Side-chain swaps in an antibody against a FeoA-like protein

The target is a FeoA-like domain-containing protein from Gammaproteobacteria, of a family associated with ferrous iron transport.

Target sequence: MRLAQCQNGQIAQITHLDGDVNMKMRLVNLGFHTNSVVELIMSRGNNLVVTVDGSRFALDKDIAELISVERLA

The site spans strands, neighbouring helices and loops, including the end of the chain. The binder is an antibody Fv.

Starting design: VH: QVQLVQSGAEVKKPGASVKVSCKASGYTSIFSVMHWVRQAPGQGLEWMGNISLFNGNTKYAPRLQDRVTMTRDTSTSTVYMELSSLRSEDTAVYYCARRELSSTGFAYWGQGTTVTVSS VL: DVVMTQSPLSLPVTLGQPASISCKSSQSPPDMMEIIDVNWFQQRPGQSPRRLIYEDSNRASGVPDRFSGSGSGTDFTLKISRVEAEDVGVYYCMQNLGNLWTFGQGTRLEIK

Modelled complex:
Amino acid sequence: MRLAQCQNGQIAQITHLDGDVNMKMRLVNLGFHTNSVVELIMSRGNNLVVTVDGSRFALDKDIAELISVERLA
Amino acid sequence: QVQLVQSGAEVKKPGASVKVSCKASGYTSIFSVMHWVRQAPGQGLEWMGNISLFNGNTKYAPRLQDRVTMTRDTSTSTVYMELSSLRSEDTAVYYCARRELSSTGFAYWGQGTTVTVSS
Amino acid sequence: DVVMTQSPLSLPVTLGQPASISCKSSQSPPDMMEIIDVNWFQQRPGQSPRRLIYEDSNRASGVPDRFSGSGSGTDFTLKISRVEAEDVGVYYCMQNLGNLWTFGQGTRLEIK
């Protein structure tokens, strides 16, 4: 499933990243890499607030569609 | 009801290493991150780094990254902080702290571990 | 490195009067994906720090409503509407930027 499709409070593990090389490198540098644990804090409008390894990030839904995840809880 | 219990006080010589443990009990999530914060006598709080209990990923403060190592044992819900090449300036109370998944900030704090570095 | 500057560093207050503590970050977020969250902690003498405010303005569980947090950009404030004797201690702001967590130097609140 895509990160953009998660509900508030869901915990998921990243399985792969899509998008161009620059976006992938940016995401990995922020901590979004294969096996990272992502928690969806909230989704409002076109934005998601998530955590990755203890840090919060604001993603728009287009970026969240690039992130494939497997639900953990 | 979450409790963070740390290992006991330590006295070390300069150049040695110290390893402090922090065990979580009560309702806790393995998807959360444990932070380490220290406080030298009469001084403020300094963030040292954090570790994910789930995947072991770490982030260290740049000033300490060459001397600090954090590890975890998921079977006992315990994290460890090791600081090497100790100096007198490393004398401090060392705290573990943890956020809840739904919020930032350090909701739960350990009781602190005093580490004294003296010649 | 991000520096969090608190003022004042020492804050003598008369019981029942308001108190205000300022916290200023040396840097703004470099892009839209990074979030600055300011947290406030109280440390009473001989105790571990205690969370008061998270995410700029939310009171932690069990924190009296006389404590409030506000701010935006690089400037953040903790207010105590009516200081009580139990409020004596050192107050720290904390924020994250670039996945690094930074505390202010602390403000010592005392009853005069």

All structures and outcomes here come from computation, and none from experiment. Binder residues carry H: (heavy chain) or L: (light chain), while target residues have no prefix. Numbering is sequential along each chain and follows no antibody scheme. Each mutant is made from and compared with the current lead, initially the starting design.

1. Problem: In what direction, if any, would H:p.Phe31Tyr + H:p.Val33Ile + H:p.Arg99Leu move predicted binding? Solution: Upward, and this mutant becomes the current lead. In CDR-H1, H:Phe31 rests against Ile11, Leu72 and Ala73. Tyrosine keeps those contacts, reaches Val37 and hydrogen-bonds to the Leu72 backbone, plausibly because it adds a hydroxyl while preserving the ring. H:Ile33 lies against Asp53, as valine does. In CDR-H3, H:Arg99 grazes Glu39, Thr51 and Gly54, whereas leucine makes no lasting contact. Elsewhere, L:Asn99 loses its hydrogen bond to the Leu30 backbone. Tyrosine offers the most visible explanation, but the swaps arrive together and none can claim the gain.

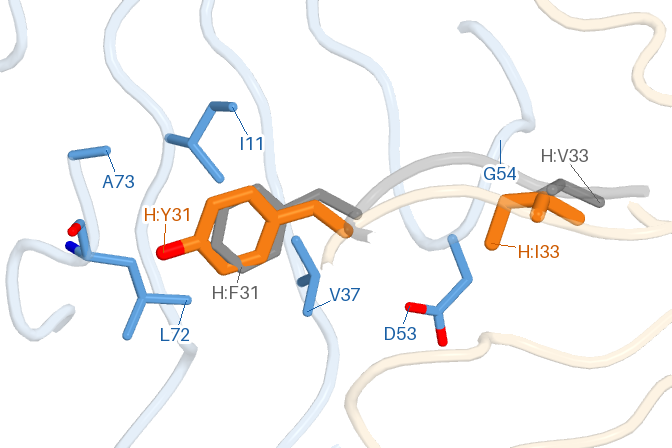
H:p.Phe31Tyr + H:p.Val33Ile near Ile11, Val37, Asp53 and Leu72, with old side chains gray, new ones orange and target residues blue. Here and below, any dashes link polar atoms that lie close in one sampled model; the text goes by what most predictions agree on, which may be fewer bonds.

2. Problem: Would you judge H:p.Asn55Gly a gain or a loss for binding? Solution: Seemingly neither; the prediction is a wash, and the current lead stays. In CDR-H2, H:Asn55 hydrogen-bonds to the Asn35 backbone, while glycine only brushes that residue. The bond appears to be worth little, perhaps because water can replace it.

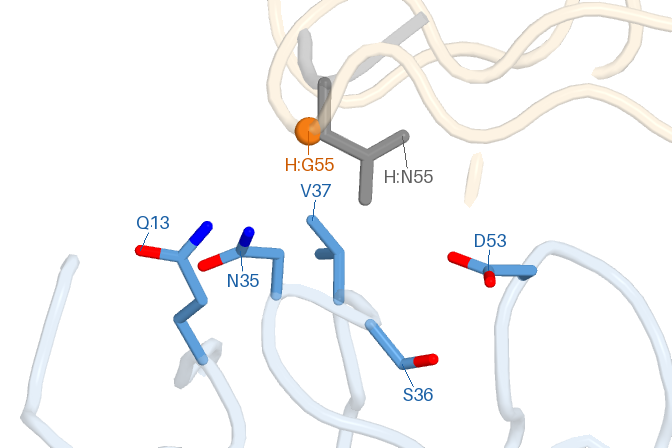
H:p.Asn55Gly beside target Asn35, Ser36 and Val37.

3. Problem: Can H:p.Asn50Arg be regarded as beneficial for engaging the target? Solution: No, it is predicted to be inconsequential and is not kept. H:Asn50 in CDR-H2 has no stable contact, while arginine reaches Asp53 and forms a salt bridge. The cost of stripping water from both charges may cancel their attraction.

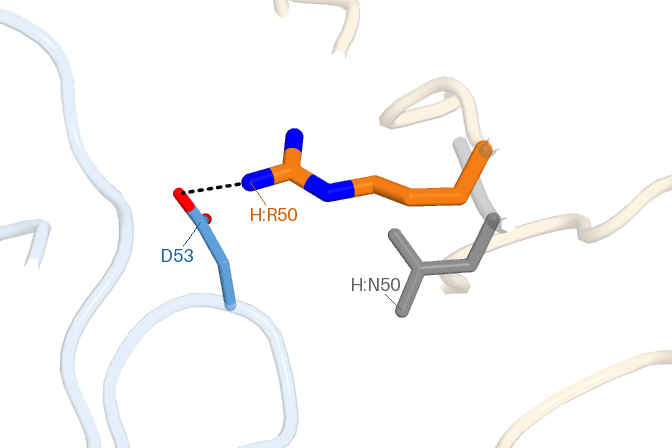
H:p.Asn50Arg beside target Asp53.

4. Problem: My budget covers only mutants that improve binding. Does L:p.Glu34Asp + L:p.Asn99Arg qualify? Solution: It doesn't; predicted binding goes down, and both swaps are dropped. L:Glu34 in CDR-L1 lies against Leu30 and Phe57, and L:Asn99 in CDR-L3 skims Asn29, Leu30, Gly31 and Ser55. The mutant cannot be placed reliably, so its contacts are unknown. Aspartate may be too short or arginine too bulky, and this pairing cannot distinguish the two.

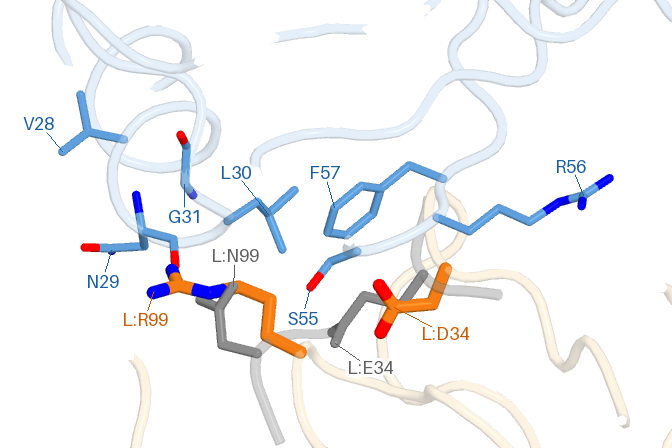
L:p.Glu34Asp + L:p.Asn99Arg with target Asn29, Leu30, Ser55 and Phe57.

5. Problem: Does H:p.Ile33Asn reduce affinity for the target? Solution: No, computed affinity is about the same, and isoleucine stays. H:Ile33 sits against Asp53, which asparagine hardly reaches. That packing apparently contributes little.

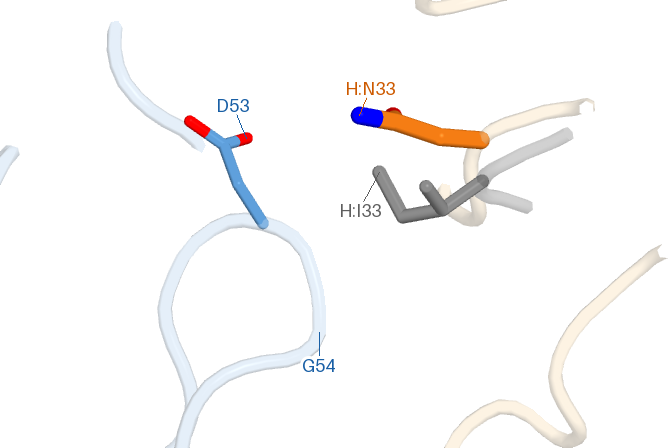
H:p.Ile33Asn beside target Asp53 and Gly54.

6. Problem: Is the interaction likely to be reinforced by L:p.Asn99Glu? Solution: No, it is predicted to be undermined, so the current lead stands. Asparagine makes only glancing contact around Leu30 and Ser55, yet glutamate alone leaves the binder without a trustworthy placement. Since the arginine-containing mutant also loses, a long charged side chain of either sign may fit poorly here.

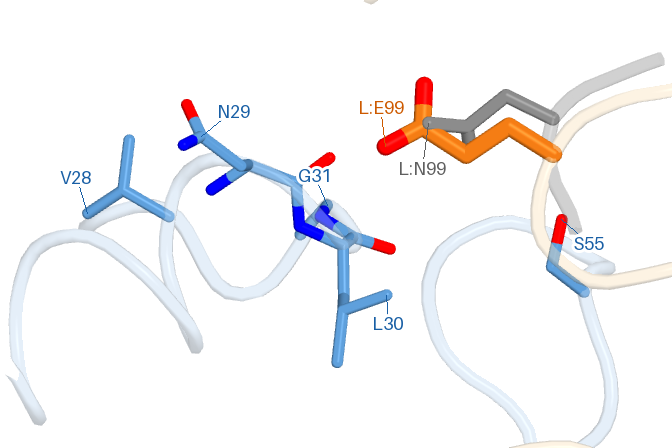
L:p.Asn99Glu near target Asn29, Leu30, Gly31 and Ser55.

7. Problem: Which way, if any, would L:p.Met33Ile + L:p.Asp37Tyr move binding? Solution: Downward, by prediction, and neither swap is kept. In CDR-L1, L:Met33 nestles among Arg26, Leu30, Ala58, Leu59 and Ile63, with a backbone hydrogen bond to Ala58. L:Asp37 touches Arg56 and forms a salt bridge with it. No dependable arrangement emerges for the mutant. Branched isoleucine may fit less well than flexible methionine, and tyrosine lacks the charge for the bridge, so either could be responsible.

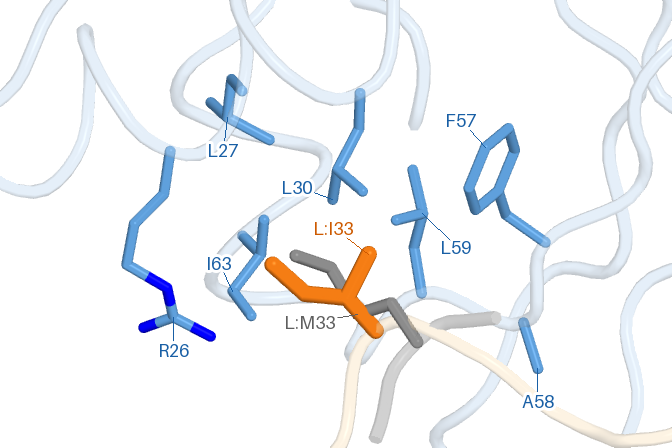
L:p.Met33Ile among target Arg26, Leu30, Ala58, Leu59 and Ile63.

8. Problem: In your view, is H:p.Tyr31Trp + H:p.Asn57Ser + L:p.Asp31Ser a gain or a loss? Solution: Seemingly a large loss in predicted binding, leaving the current lead in place. The swaps put at risk the packing and Leu72 hydrogen bond of H:Tyr31, the hydrogen bond from H:Asn57 in CDR-H2 to Asp53, and the salt bridge from L:Asp31 in CDR-L1 to Arg26. Tryptophan is bulkier and lacks the hydroxyl, while serine is short and neutral. The mutant's position on the target is uncertain, and the blame cannot be apportioned.

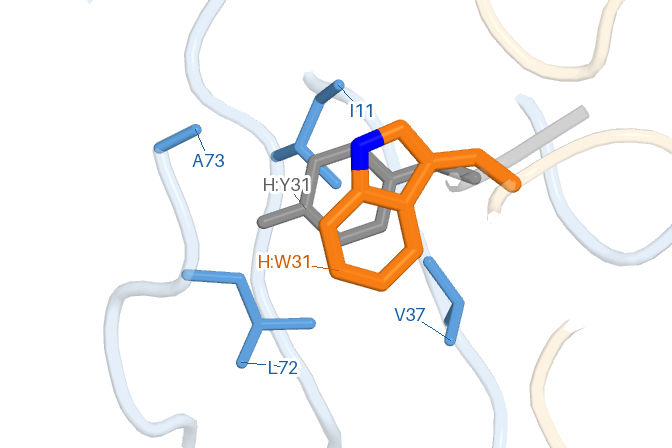
H:p.Tyr31Trp with target Ile11, Val37, Leu72 and Ala73.

9. Problem: Can H:p.Phe54Gly be considered beneficial for engagement? Solution: No, it is modelled as detrimental, and phenylalanine stays. This CDR-H2 ring covers Val37 and Leu72, whereas glycine holds no persistent contact. Uncovering that hydrophobic patch probably explains the loss, though a more flexible loop could contribute.

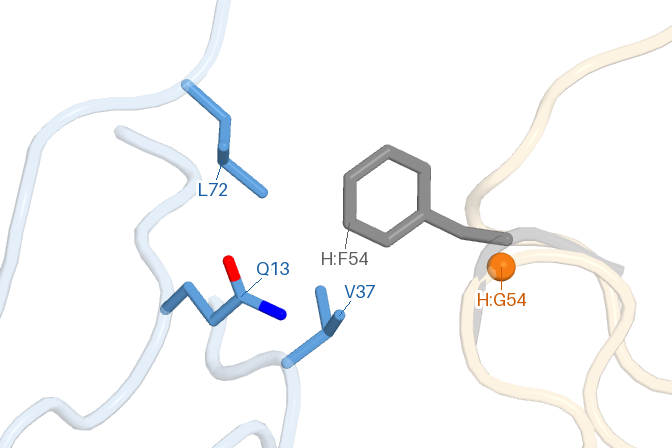
H:p.Phe54Gly near target Gln13, Val37 and Leu72.

10. Problem: I can pay only for improved binding. Does L:p.Met32Pro qualify? Solution: It qualifies; predicted binding goes up, and the mutant becomes the current lead. L:Met32 has no settled contact and proline merely grazes Arg26, so contacts do not explain the gain. Proline restricts the backbone and may hold CDR-L1 in a shape that suits its neighbours.

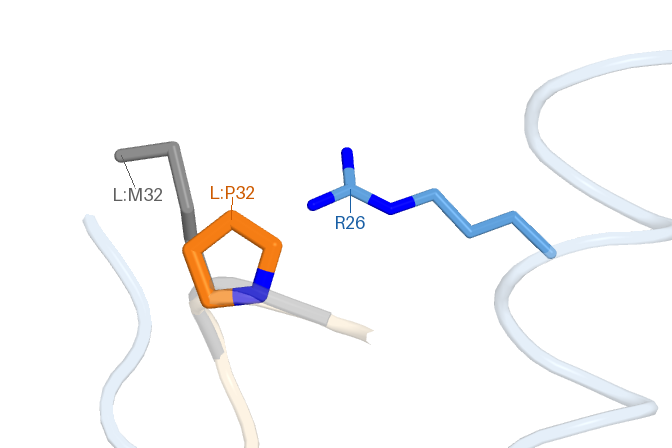
L:p.Met32Pro beside target Arg26.

11. Problem: Does H:p.Ile33Thr reduce the binder's affinity? Solution: No, it leaves expected affinity roughly as is, and is not adopted. Isoleucine's packing against Asp53 fades to a light touch. Elsewhere, H:Tyr31 gains contact with Val37, while hydrogen bonds from H:Ser102 to Glu39 and from L:Asn99 to Ser55 disappear. As with asparagine, this position seems to tolerate a smaller polar residue.

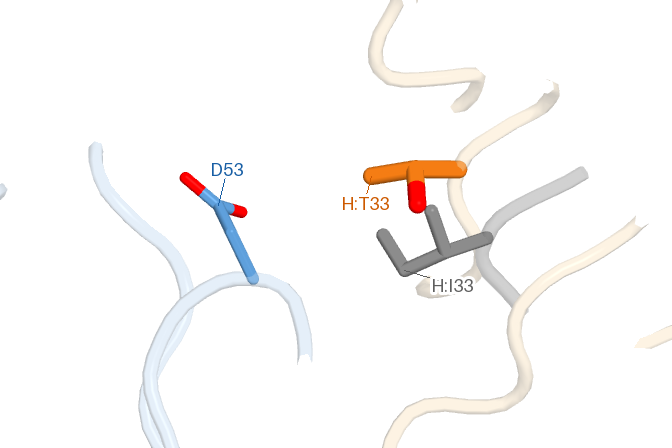
H:p.Ile33Thr beside target Asp53.

12. Problem: Is L:p.Ile36Val + L:p.Asn99Gly likely to reinforce the interaction? Solution: Yes, it is predicted to, and both swaps enter the current lead. Neither L:Ile36 nor its valine replacement in CDR-L1 steadily touches the target. L:Asn99, which hydrogen-bonds to Ser55 in the preceding lead, gives way to a glycine that scarcely meets it. L:Ile35 gains packing against Val49, while L:Glu34 loses its packing against Leu30 and L:Asp37 against Arg56. These contacts give no clear explanation. Glycine might ease crowding where longer side chains fare poorly, or valine might let CDR-L1 settle, but neither is tested alone.

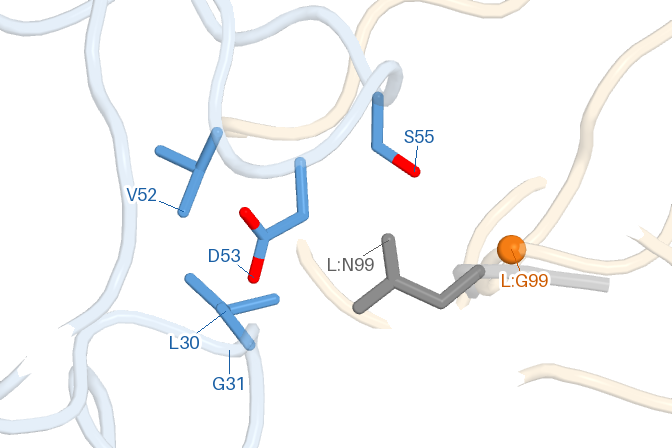
L:p.Asn99Gly near target Leu30, Gly31 and Ser55.

13. Problem: In what direction, if any, would L:p.Met33Asn shift binding? Solution: Sharply downward in the prediction, so methionine stays. It fills the space among Arg26, Leu30, Leu59 and Ile63. Asparagine keeps the backbone bond with Ala58 and adds hydrogen bonds to Arg26 and the Ala58 backbone, but retains packing only with Leu59. L:Trp101 also gains contact with Gly54. The new bonds apparently cannot repay the lost hydrophobic burial.

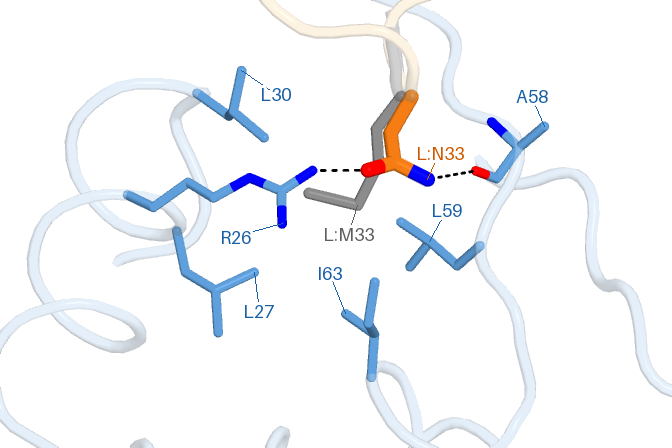
L:p.Met33Asn among target Arg26, Leu30, Ala58, Leu59 and Ile63.

14. Problem: Would you kindly say whether H:p.Asn55Ser + H:p.Leu101Ile + L:p.Asp31Tyr is a gain or a loss? Solution: Seemingly a heavy loss in computed binding, and nothing is carried forward. H:Asn55 and its serine replacement both skim Asn35 and Val37. In CDR-H3, H:Leu101 lacks a steady contact, whereas isoleucine meets Ile11 and makes a backbone hydrogen bond to Thr51. L:Tyr31 lies against Arg26 and Leu30 but forfeits aspartate's salt bridge to Arg26. Meanwhile H:Phe54 gains Gln13 and L:Ile35 loses Val49. The missing charge is a reasonable suspect, since mutant 8 also removes it and falls steeply, but neither mutant isolates it.

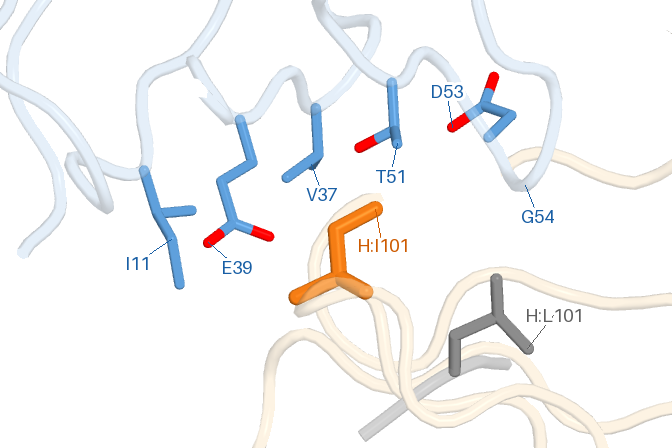
H:p.Leu101Ile near target Ile11, Glu39 and Thr51, with the old binder laid onto the new pose.

15. Problem: Can H:p.Phe54Arg + L:p.Ile35Asp + L:p.Glu55Lys be regarded as beneficial? Solution: No, it is predicted to be severely detrimental, and the current lead stays. H:Phe54 covers Val37 and Leu72. L:Ile35 in CDR-L1 lies against Val49, Arg56, Phe57 and Ala58, pairing backbones with Arg56, and L:Glu55 in CDR-L2 forms a salt bridge with Arg56. The mutant yields no credible complex to inspect. Charges on hydrophobic patches and a lysine facing arginine could all hurt, in unknown proportions.

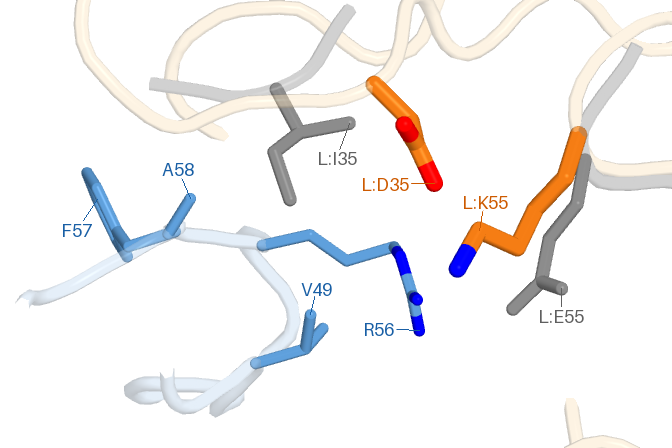
L:p.Ile35Asp + L:p.Glu55Lys with target Val49, Arg56, Phe57 and Ala58, the mutant laid onto the earlier design's pose.

The best design overall is mutant 12, predicted to bind far better than the start. It carries H:p.Phe31Tyr + H:p.Val33Ile + H:p.Arg99Leu + L:p.Met32Pro + L:p.Ile36Val + L:p.Asn99Gly.

Final design: VH: QVQLVQSGAEVKKPGASVKVSCKASGYTSIYSIMHWVRQAPGQGLEWMGNISLFNGNTKYAPRLQDRVTMTRDTSTSTVYMELSSLRSEDTAVYYCARLELSSTGFAYWGQGTTVTVSS VL: DVVMTQSPLSLPVTLGQPASISCKSSQSPPDPMEIVDVNWFQQRPGQSPRRLIYEDSNRASGVPDRFSGSGSGTDFTLKISRVEAEDVGVYYCMQNLGGLWTFGQGTRLEIK

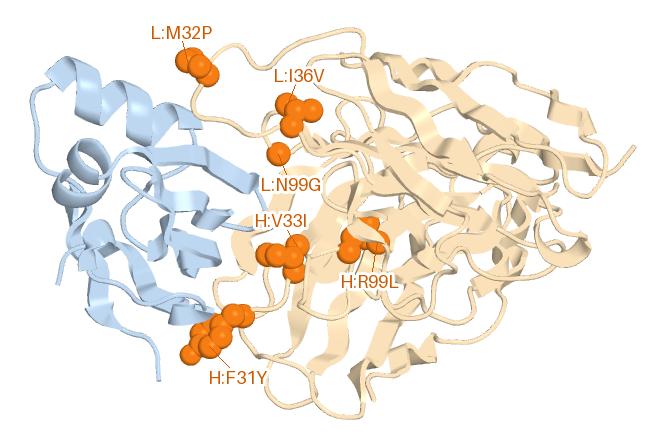
The final complex, with the target pale blue, the binder pale orange and side chains that differ from the start as orange spheres.

Against this target, the predictions favor hydrophobic packing flanked by acidic residues. Single swaps support flexible, nonpolar L:Met33 against Leu30, Leu59 and Ile63, aromatic H:Phe54 over Val37 and Leu72, and L:Pro32 within CDR-L1. Combined swaps suggest, less firmly, H:Tyr31 at Ile11 and Leu72, nonpolar L:Ile35 along the Arg56–Ala58 strand, and a small residue such as L:Gly99. They also favor acids facing the target's arginines: L:Asp31 for Arg26, and L:Asp37 and L:Glu55 for Arg56.

The predictions argue against stripping the hydrophobic anchors or making them polar, removing those acids, or replacing L:Gly99 with a long charged residue. Adding a salt bridge or trimming packing at Asp53 makes little computed difference, as does losing the hydrogen bond to Asn35.